# Side-chain swaps in an antibody Fv against a glutaredoxin

Target, a glutaredoxin from Aeromonadaceae: MSLPAVSDLNRLSLYMRPSCPYCVRVADFCGQAEIALENRNIAEGIHLEALMTGGGKRQVPCLQIIDDQGQSHWLYESLDIIGYLKQQFAI

Starting Fv: VH: QVQLVQSGAEVKKPGASVKVSCKASGYTFEIPSANWMRQAPGQGLEWMGWIRTFIDSITYADKFQGRVTFTLDTSISTAYMELSRLRSDDTAVYYCARESSDYYDEDSPKWGQGTLVTVSS VL: DVVMTQSPLSLPVTLGQPASISCRSSQSKKKKKLFTDLHWYLQKPGQSPQLLIYLVSNRAWGVPDRFSGSGSGTDFTLKISRVEAEDVGVYYCMQDVQFPYTFGQGTKLEIK

Predicted complex (target, then binder):
Amino acid sequence: MSLPAVSDLNRLSLYMRPSCPYCVRVADFCGQAEIALENRNIAEGIHLEALMTGGGKRQVPCLQIIDDQGQSHWLYESLDIIGYLKQQFAI
Amino acid sequence: QVQLVQSGAEVKKPGASVKVSCKASGYTFEIPSANWMRQAPGQGLEWMGWIRTFIDSITYADKFQGRVTFTLDTSISTAYMELSRLRSDDTAVYYCARESSDYYDEDSPKWGQGTLVTVSS
Amino acid sequence: DVVMTQSPLSLPVTLGQPASISCRSSQSKKKKKLFTDLHWYLQKPGQSPQLLIYLVSNRAWGVPDRFSGSGSGTDFTLKISRVEAEDVGVYYCMQDVQFPYTFGQGTKLEIK
Repeated sequence: MSLPAVSDLNRLSLYMRPSCPYCVRVADFCGQAEIALENRNIAEGIHLEALMTGGGKRQVPCLQIIDDQGQSHWLYESLDIIGYLKQQFAI
Repeated sequence: QVQLVQSGAEVKKPGASVKVSCKASGYTFEIPSANWMRQAPGQGLEWMGWIRTFIDSITYADKFQGRVTFTLDTSISTAYMELSRLRSDDTAVYYCARESSDYYDEDSPKWGQGTLVTVSS
Repeated sequence: DVVMTQSPLSLPVTLGQPASISCRSSQSKKKKKLFTDLHWYLQKPGQSPQLLIYLVSNRAWGVPDRFSGSGSGTDFTLKISRVEAEDVGVYYCMQDVQFPYTFGQGTKLEIK
């Protein structure tokens, strides 16, 4: 199933841990591409609960993508996340 | 533990095509991506490209563009690589590999066992 | 294409002694753009390659702590603090920062 297209960064949130090397990979890409994602550190219980309920796996990084109808889509894997961001922001 | 099992060795003539399969076992309902590499006899490793289904992305290394096709059949957890217009310098062991960079579990990233493709006249 | 150059290509080592393998990238477009997508693989005789170190310095699951990776910019190093017989094989560095992804030529480690 295709992921929703977004052009607005406020529809994107990155579930992460600061010490996770794959999360750092995504953060480094975003810094270079000047994409400021909202970070949601799963050390905070509310973020871990949202990740488990929505994404279904305790795994980071994971990108939450909110579509036009307010529904969340959960994308795992650092290279998939980077690829999606490149597609959406023409990088 | 996830294992990638590849199809058996093949002998082909120049100009033919070959299709190598790569089946995931263990977690058989999820294979969202595959990388393909090859290694000519006595030589190093060469990346051929990848397929990533969640973002609808297929990338072929330029030297294989136009000759290689990657497909994925998620219903049987199997990735395929097809290389056409074979020449003798395509003789190599071909590997599939699961993207492991984002695993949070105990399993090591795995490459398939390799498929020898020999191209000879 | 980014060329990954390994040194040495052949590495005979006495059992129990340290070993060091270097890998240099032909490209880093900016000094500030860290080349963090650098990985090390070991191909033991007769086997498929296996991941040892990912993202410069992180050991893959089950890799002994005698293996370490370091580096920045274009220069990276794999170190083995004490070589054991099971470490024999060919070591490859690999970059996945830009297409096509590329491997170094390989470093064959042998017990002398």

At the starting site, heavy-chain CDR-H2 lay against target strand residue L75 and the helix carrying L79, D80, G83 and Y84. The light chain covered target helix residues P21, Y22 and R25, while CDR-H3 approached target Y22 and E77.

All structures and outcomes here were computed, and none was measured. Numbering is sequential along each chain, and "the parent" means the best design so far.

## Trial 1

Heavy-chain R52L/light-chain L55I was predicted to diminish binding sharply. In the parent, heavy-chain R52 formed a salt bridge with target D80 and lay against L79, while light-chain L55 rested on target P21 and Y22. The variant could not be placed reliably. Leucine cannot form a salt bridge, a plausible cost, although the branching of isoleucine may also have mattered.

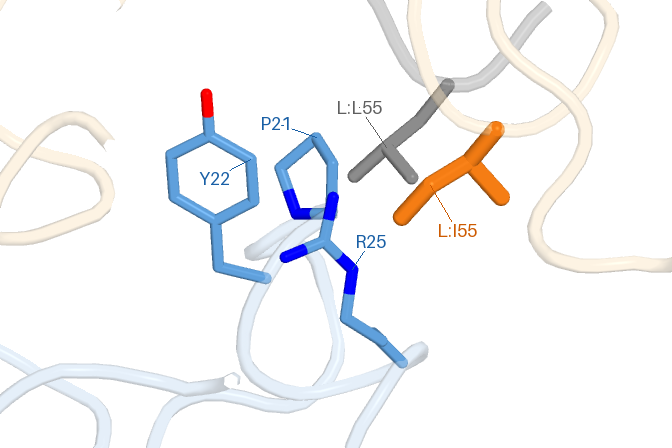
Light-chain L55I is shown with target P21, Y22 and R25, with the old side chain gray, the new one orange and target residues blue. The close-ups each come from a single predicted structure, whose polar contacts are dashed; a bond that most other predictions lack is treated as absent in the text.

## Trial 2

With heavy-chain R52V/light-chain Y54D, computed binding went down. The Fv adopted a different pose, in which the valine only grazed target P21 and the arginine's bridge to target D80 was gone. Light-chain framework position 54 gave up packing against target P21 and Y22 for salt bridges with target R17 and R58. These ion pairs apparently did not repay the losses.

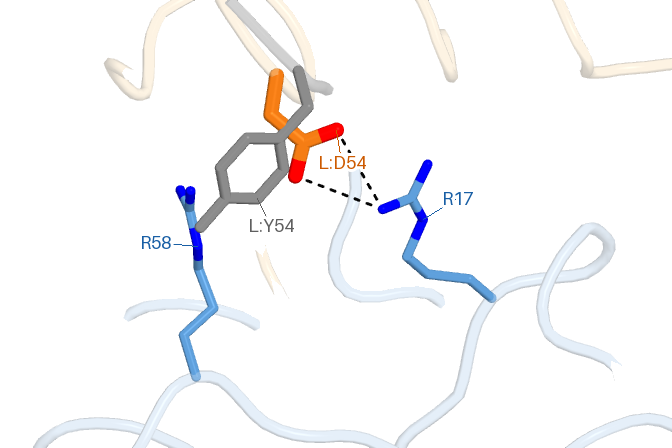
Light-chain Y54D is shown with target R17 and R58, with the old binder laid onto the new pose.

## Trial 3

Heavy-chain E30Y/E99F was a poorer predicted binder. Position 30 went from no lasting contact to brushing target M1, and position 99 lost its light touch on target L79. Elsewhere, the heavy chain gained packing on target L3, E77 and V60, but its R52 lost the bridge to target D80 and the contact with L79, and its I55 left target D80. Those indirect losses may explain the decline.

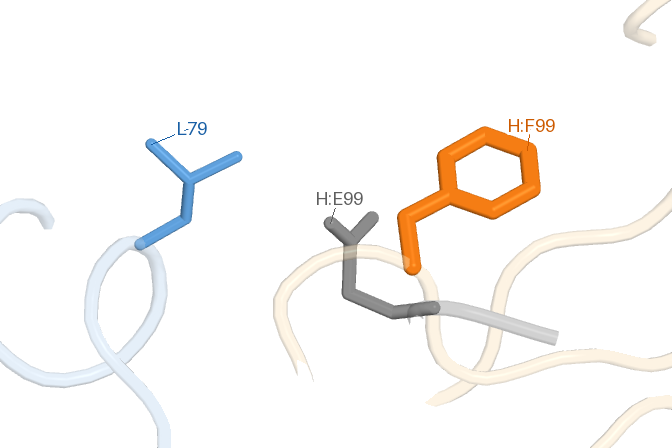
Heavy-chain E99F is shown with target L79.

## Trial 4

Heavy-chain R52N/light-chain D96E was expected to be a much weaker binder. Both original residues formed salt bridges, heavy-chain R52 with target D80 and light-chain D96 with target R25. No dependable pose emerged. Asparagine is short and neutral, and glutamate holds its charge farther out than aspartate, so either bridge could have suffered.

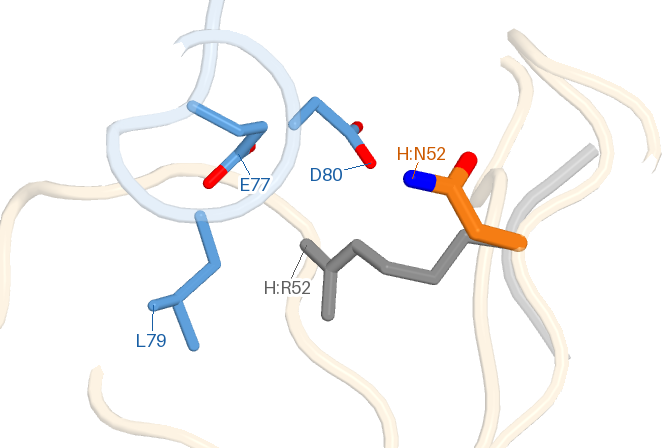
Heavy-chain R52N, overlaid on the parent's pose, is shown with target E77, L79 and D80.

## Trial 5

Heavy-chain I55T/light-chain H39W was predicted to be very damaging. Heavy-chain I55 had nestled among target L75, D80, G83 and Y84, its backbone hydrogen-bonded to target Q87. Light-chain H39 had hydrogen-bonded to target R25. The variant's placement was uncertain, but threonine offers less nonpolar surface, and tryptophan might crowd the target arginine.

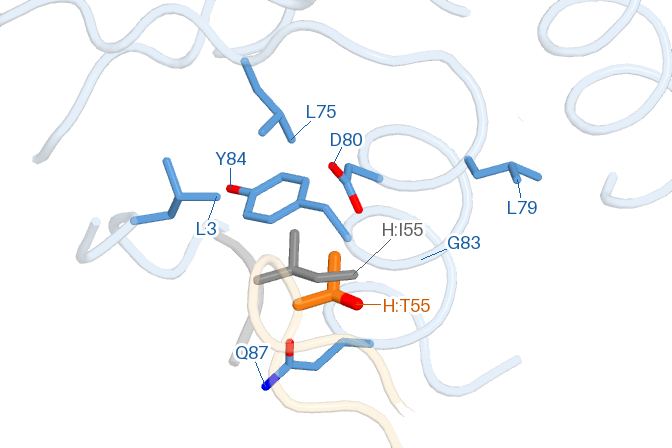
Heavy-chain I55T is shown with target residues including L75, D80, G83 and Y84.

## Trial 6

Computed binding went down steeply with heavy-chain R52N/light-chain D96W. The swaps removed the charged partners of target D80 and R25 together, which could explain why no convincing complex formed. Glutamate at light-chain 96 had also fared badly beside heavy-chain R52N, so the tryptophan's own effect remained unknown.

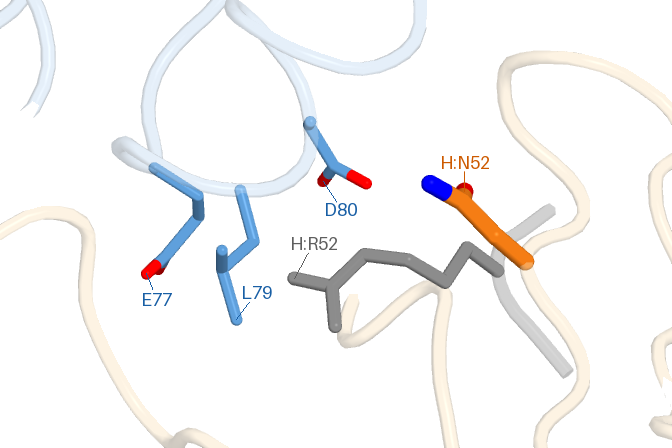
Target E77, L79 and D80 are drawn with heavy-chain R52N, superimposed on the parent's pose.

## Trial 7

Light-chain L55T/N58Q was a far poorer predicted binder. Both original residues had lain against target P21. The threonine kept only target Y22, the glutamine made no lasting contact, and light-chain Y54 also lost target P21. New contacts appeared, from light-chain K32 to target D28, light-chain T36 to target P21, and the heavy-chain D102 backbone to target E77. They seemingly could not replace the original cover over the proline ring.

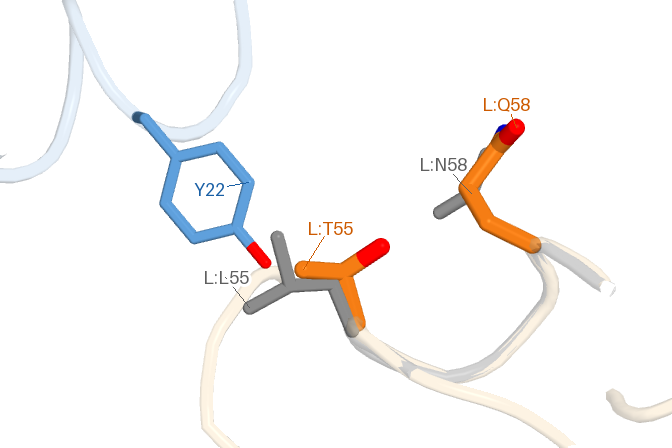
Light-chain L55T/N58Q is shown with target Y22, with the old binder laid onto the new pose.

## Trial 8

Heavy-chain E99Y/S101T was predicted to diminish binding greatly. In the parent, heavy-chain E99 just reached target L79, and heavy-chain S101 sat against target Y22. The variant had no trustworthy pose. Both swaps added bulk to CDR-H3, perhaps more than it could accommodate against the target.

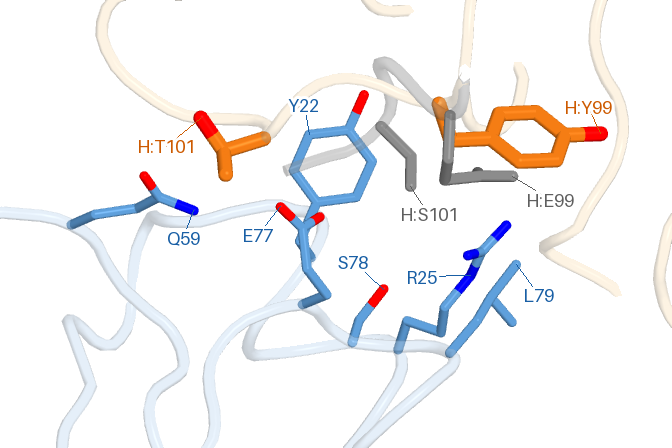
Heavy-chain E99Y/S101T, overlaid on the parent's pose, is shown with target residues including Y22, E77, S78 and L79.

## Trial 9

For heavy-chain S101I/light-chain L55D, computed binding went far down. Both original side chains touched target Y22, and the leucine also covered target P21. The new contacts could not be established. Aspartate would put a charge against largely nonpolar rings, while isoleucine might overfill the serine's space.

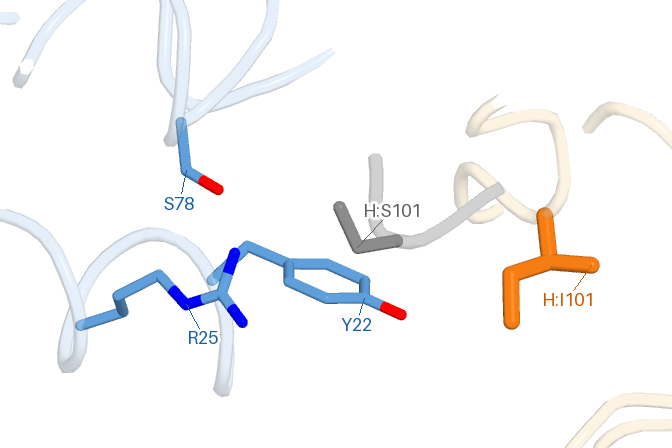
Heavy-chain S101I, laid onto the parent's pose, is shown with target Y22, R25 and S78.

## Trial 10

Heavy-chain I55S/D102H was expected to be a far weaker binder. Heavy-chain D102 had sat close to the like charge of target E77, so replacing it might have eased repulsion. Serine, however, lacks the hydrocarbon with which heavy-chain I55 met target L75 and Y84. With no reliable pose, the two effects could not be separated.

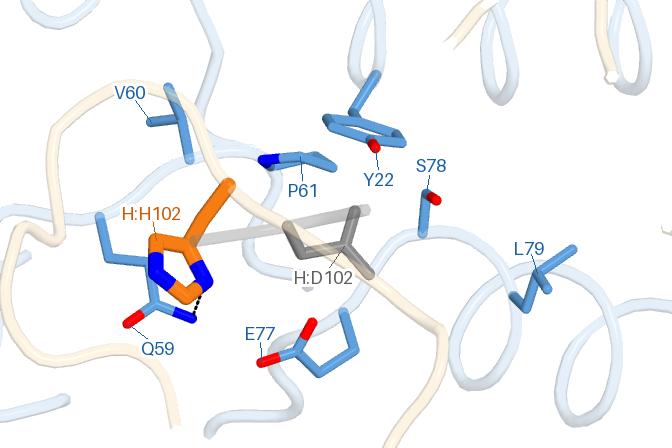
Heavy-chain D102H is shown with target residues including Q59, V60 and E77.

## Trial 11

Heavy-chain I55A/light-chain D96E was predicted to be severely damaging. The Fv found no well-defined position. Alanine would fill little of the space between target L75 and the neighboring helix, and the longer acid might misalign the bridge to target R25.

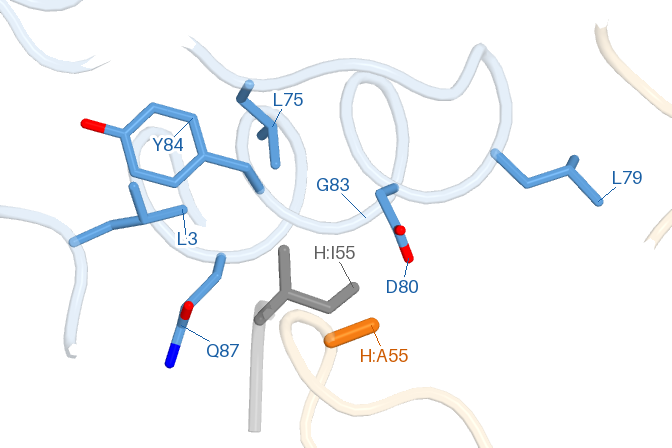
Heavy-chain I55A is shown with target residues including L75, G83 and Y84.

## Trial 12

Pairing heavy-chain I55G/light-chain D96E gave a much poorer predicted binder. Its pose was again unresolved. Glycine removed the side chain that had met target L75 and Y84, and may have loosened the backbone that bonded to target Q87. The light-chain swap could have shared the blame.

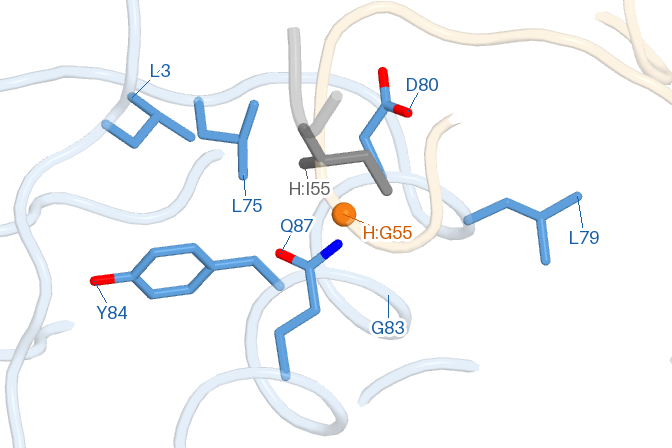
Heavy-chain I55G, overlaid on the parent's pose, is shown with target residues including L75, Y84 and Q87.

## Trial 13

With heavy-chain I55A/Y104V, computed binding dropped heavily. Heavy-chain Y104 had only skimmed target R17, whereas heavy-chain I55 was well packed, and the variant could not be positioned with confidence. Every trial that shrank this isoleucine had fared very badly, suggesting that its packing mattered, though it was never swapped alone.

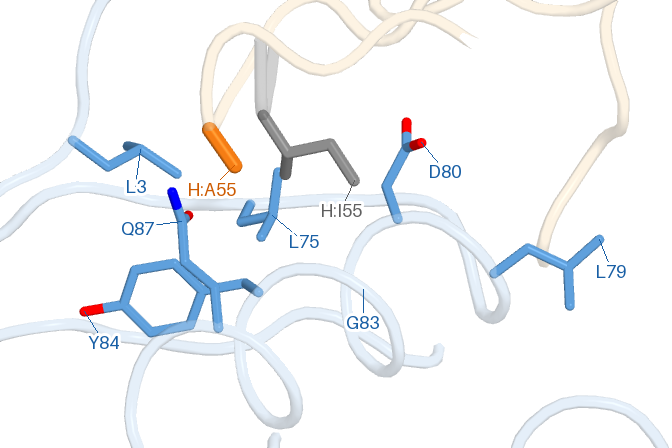
Target residues including L75, D80 and Y84 are drawn with heavy-chain I55A.

## Trial 14

Heavy-chain D102S/Y103D was predicted to boost binding. The serine removed a negative charge near target E77 and settled against target Q59. Heavy-chain position 103, previously without a stable contact, now met target R17 and V60 and formed a salt bridge with that arginine. Heavy-chain R52 lost its packing on target L79.

In effect, the acid moved one residue along the loop, from a like charge to an opposite one. That probably explained the gain, although neither swap was tested alone. This variant replaced the starting design as the parent.

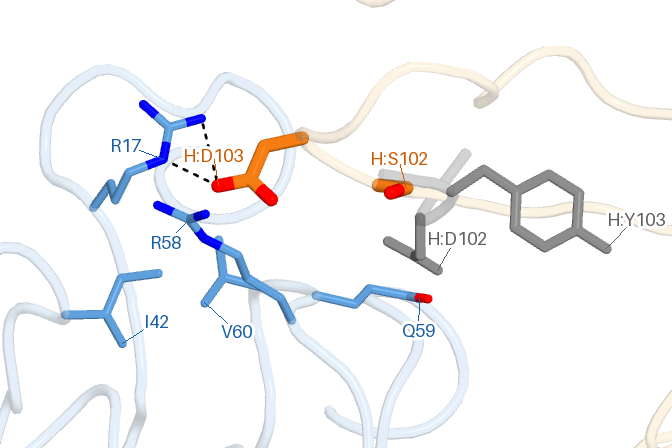
Heavy-chain D102S/Y103D is shown with target residues including R17, Q59 and V60, with the old binder laid onto the new pose.

## Trial 15

Heavy-chain E99Y/S102Y was expected to be a much weaker binder than the new parent. Heavy-chain Y99 packed against target L79, where glutamate had only brushed target E77 and L79. Heavy-chain position 102 traded packing on target Q59 for a hydrogen bond between its backbone and that of target V60. The pose shifted, with heavy-chain F54 reaching target L3 and heavy-chain I55 leaving target D80. These contacts did not readily explain so large a loss.

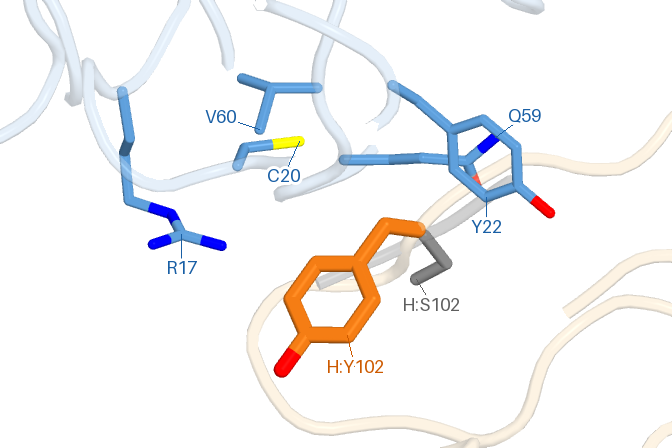
Heavy-chain S102Y is shown with target residues including Y22, Q59 and V60.

## Trial 16

Heavy-chain R52K/light-chain L55Y was predicted to be highly damaging. No credible pose was obtained. Lysine kept the charge facing target D80 but lacks arginine's reach and forked hydrogen-bonding group, while tyrosine may have been too large for the leucine's place on target P21 and Y22.

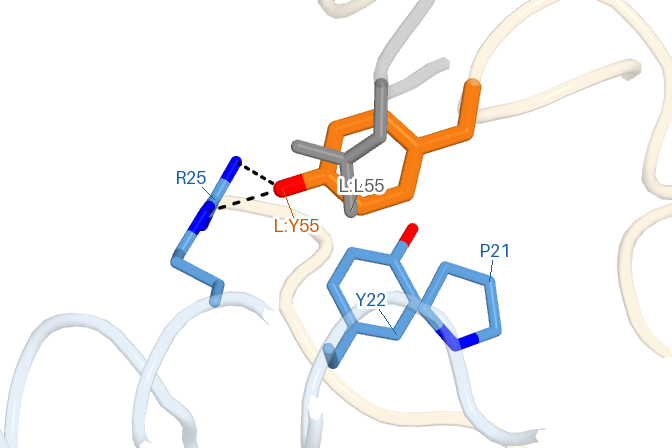
Light-chain L55Y is shown with target P21, Y22 and R25.

## Trial 17

With heavy-chain T53A/F54R, computed binding went up. Position 53 had no persistent target contact before or after, and the arginine lay against target L75 as phenylalanine had, presumably through its hydrocarbon stem. Light-chain L55 gained packing on target R25. The local contacts left the improvement unexplained. Both swaps were carried forward.

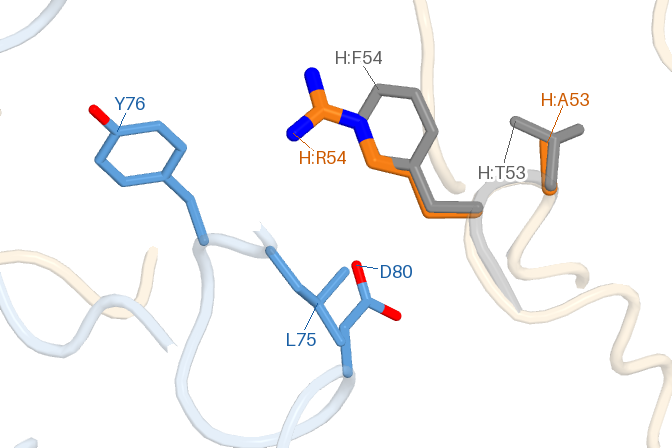
Heavy-chain T53A/F54R is shown with target L75, Y76 and D80.

## The resulting design

Best design overall: VH: QVQLVQSGAEVKKPGASVKVSCKASGYTFEIPSANWMRQAPGQGLEWMGWIRARIDSITYADKFQGRVTFTLDTSISTAYMELSRLRSDDTAVYYCARESSSDYDEDSPKWGQGTLVTVSS VL: DVVMTQSPLSLPVTLGQPASISCRSSQSKKKKKLFTDLHWYLQKPGQSPQLLIYLVSNRAWGVPDRFSGSGSGTDFTLKISRVEAEDVGVYYCMQDVQFPYTFGQGTKLEIK

Carrying heavy-chain T53A/F54R/D102S/Y103D and an unchanged light chain, it was a far better predicted binder than the start, with a confidently modelled interface.

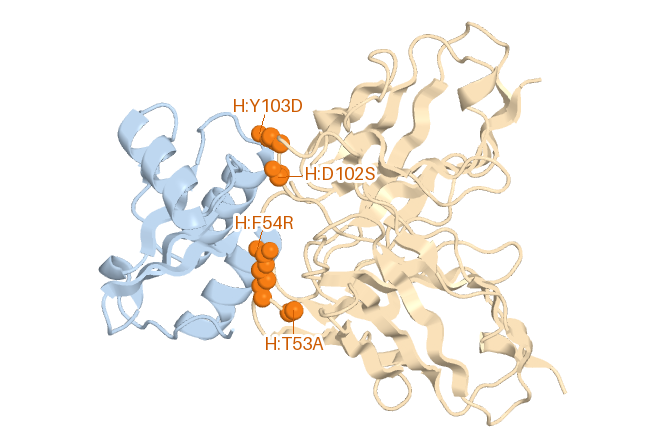
The final complex is shown with the target pale blue, the binder pale orange and side chains that differ from the start as orange spheres.

## What this target wants from a binder

Around target L75, L79 and D80, the predictions favored nonpolar packing joined to a salt bridge. Heavy-chain W50 covered target L79, heavy-chain R52 paired with target D80, and heavy-chain I55 supplied a branched hydrophobic side chain. Heavy-chain position 54 did not need an aromatic ring.

At target P21 and Y22, they favored keeping the aromatic Y54 and aliphatic L55 of the light chain, with its N58 alongside. Target R25 was met by the acids of light-chain D37 and D96 and a hydrogen bond from light-chain H39.

In CDR-H3, they favored small, neutral serines at heavy-chain 101 and 102, and an acid at 103 facing target R17. In the final model, heavy-chain S101 also hydrogen-bonded to target E77 and S78, and heavy-chain Y104 to target R17.

The predictions argued against shrinking heavy-chain I55, replacing heavy-chain R52 or light-chain L55, disturbing the partners of target R25, and adding bulk at heavy-chain 99, 101 or 102. Because all swaps came in pairs, each of these single-position preferences remains an inference.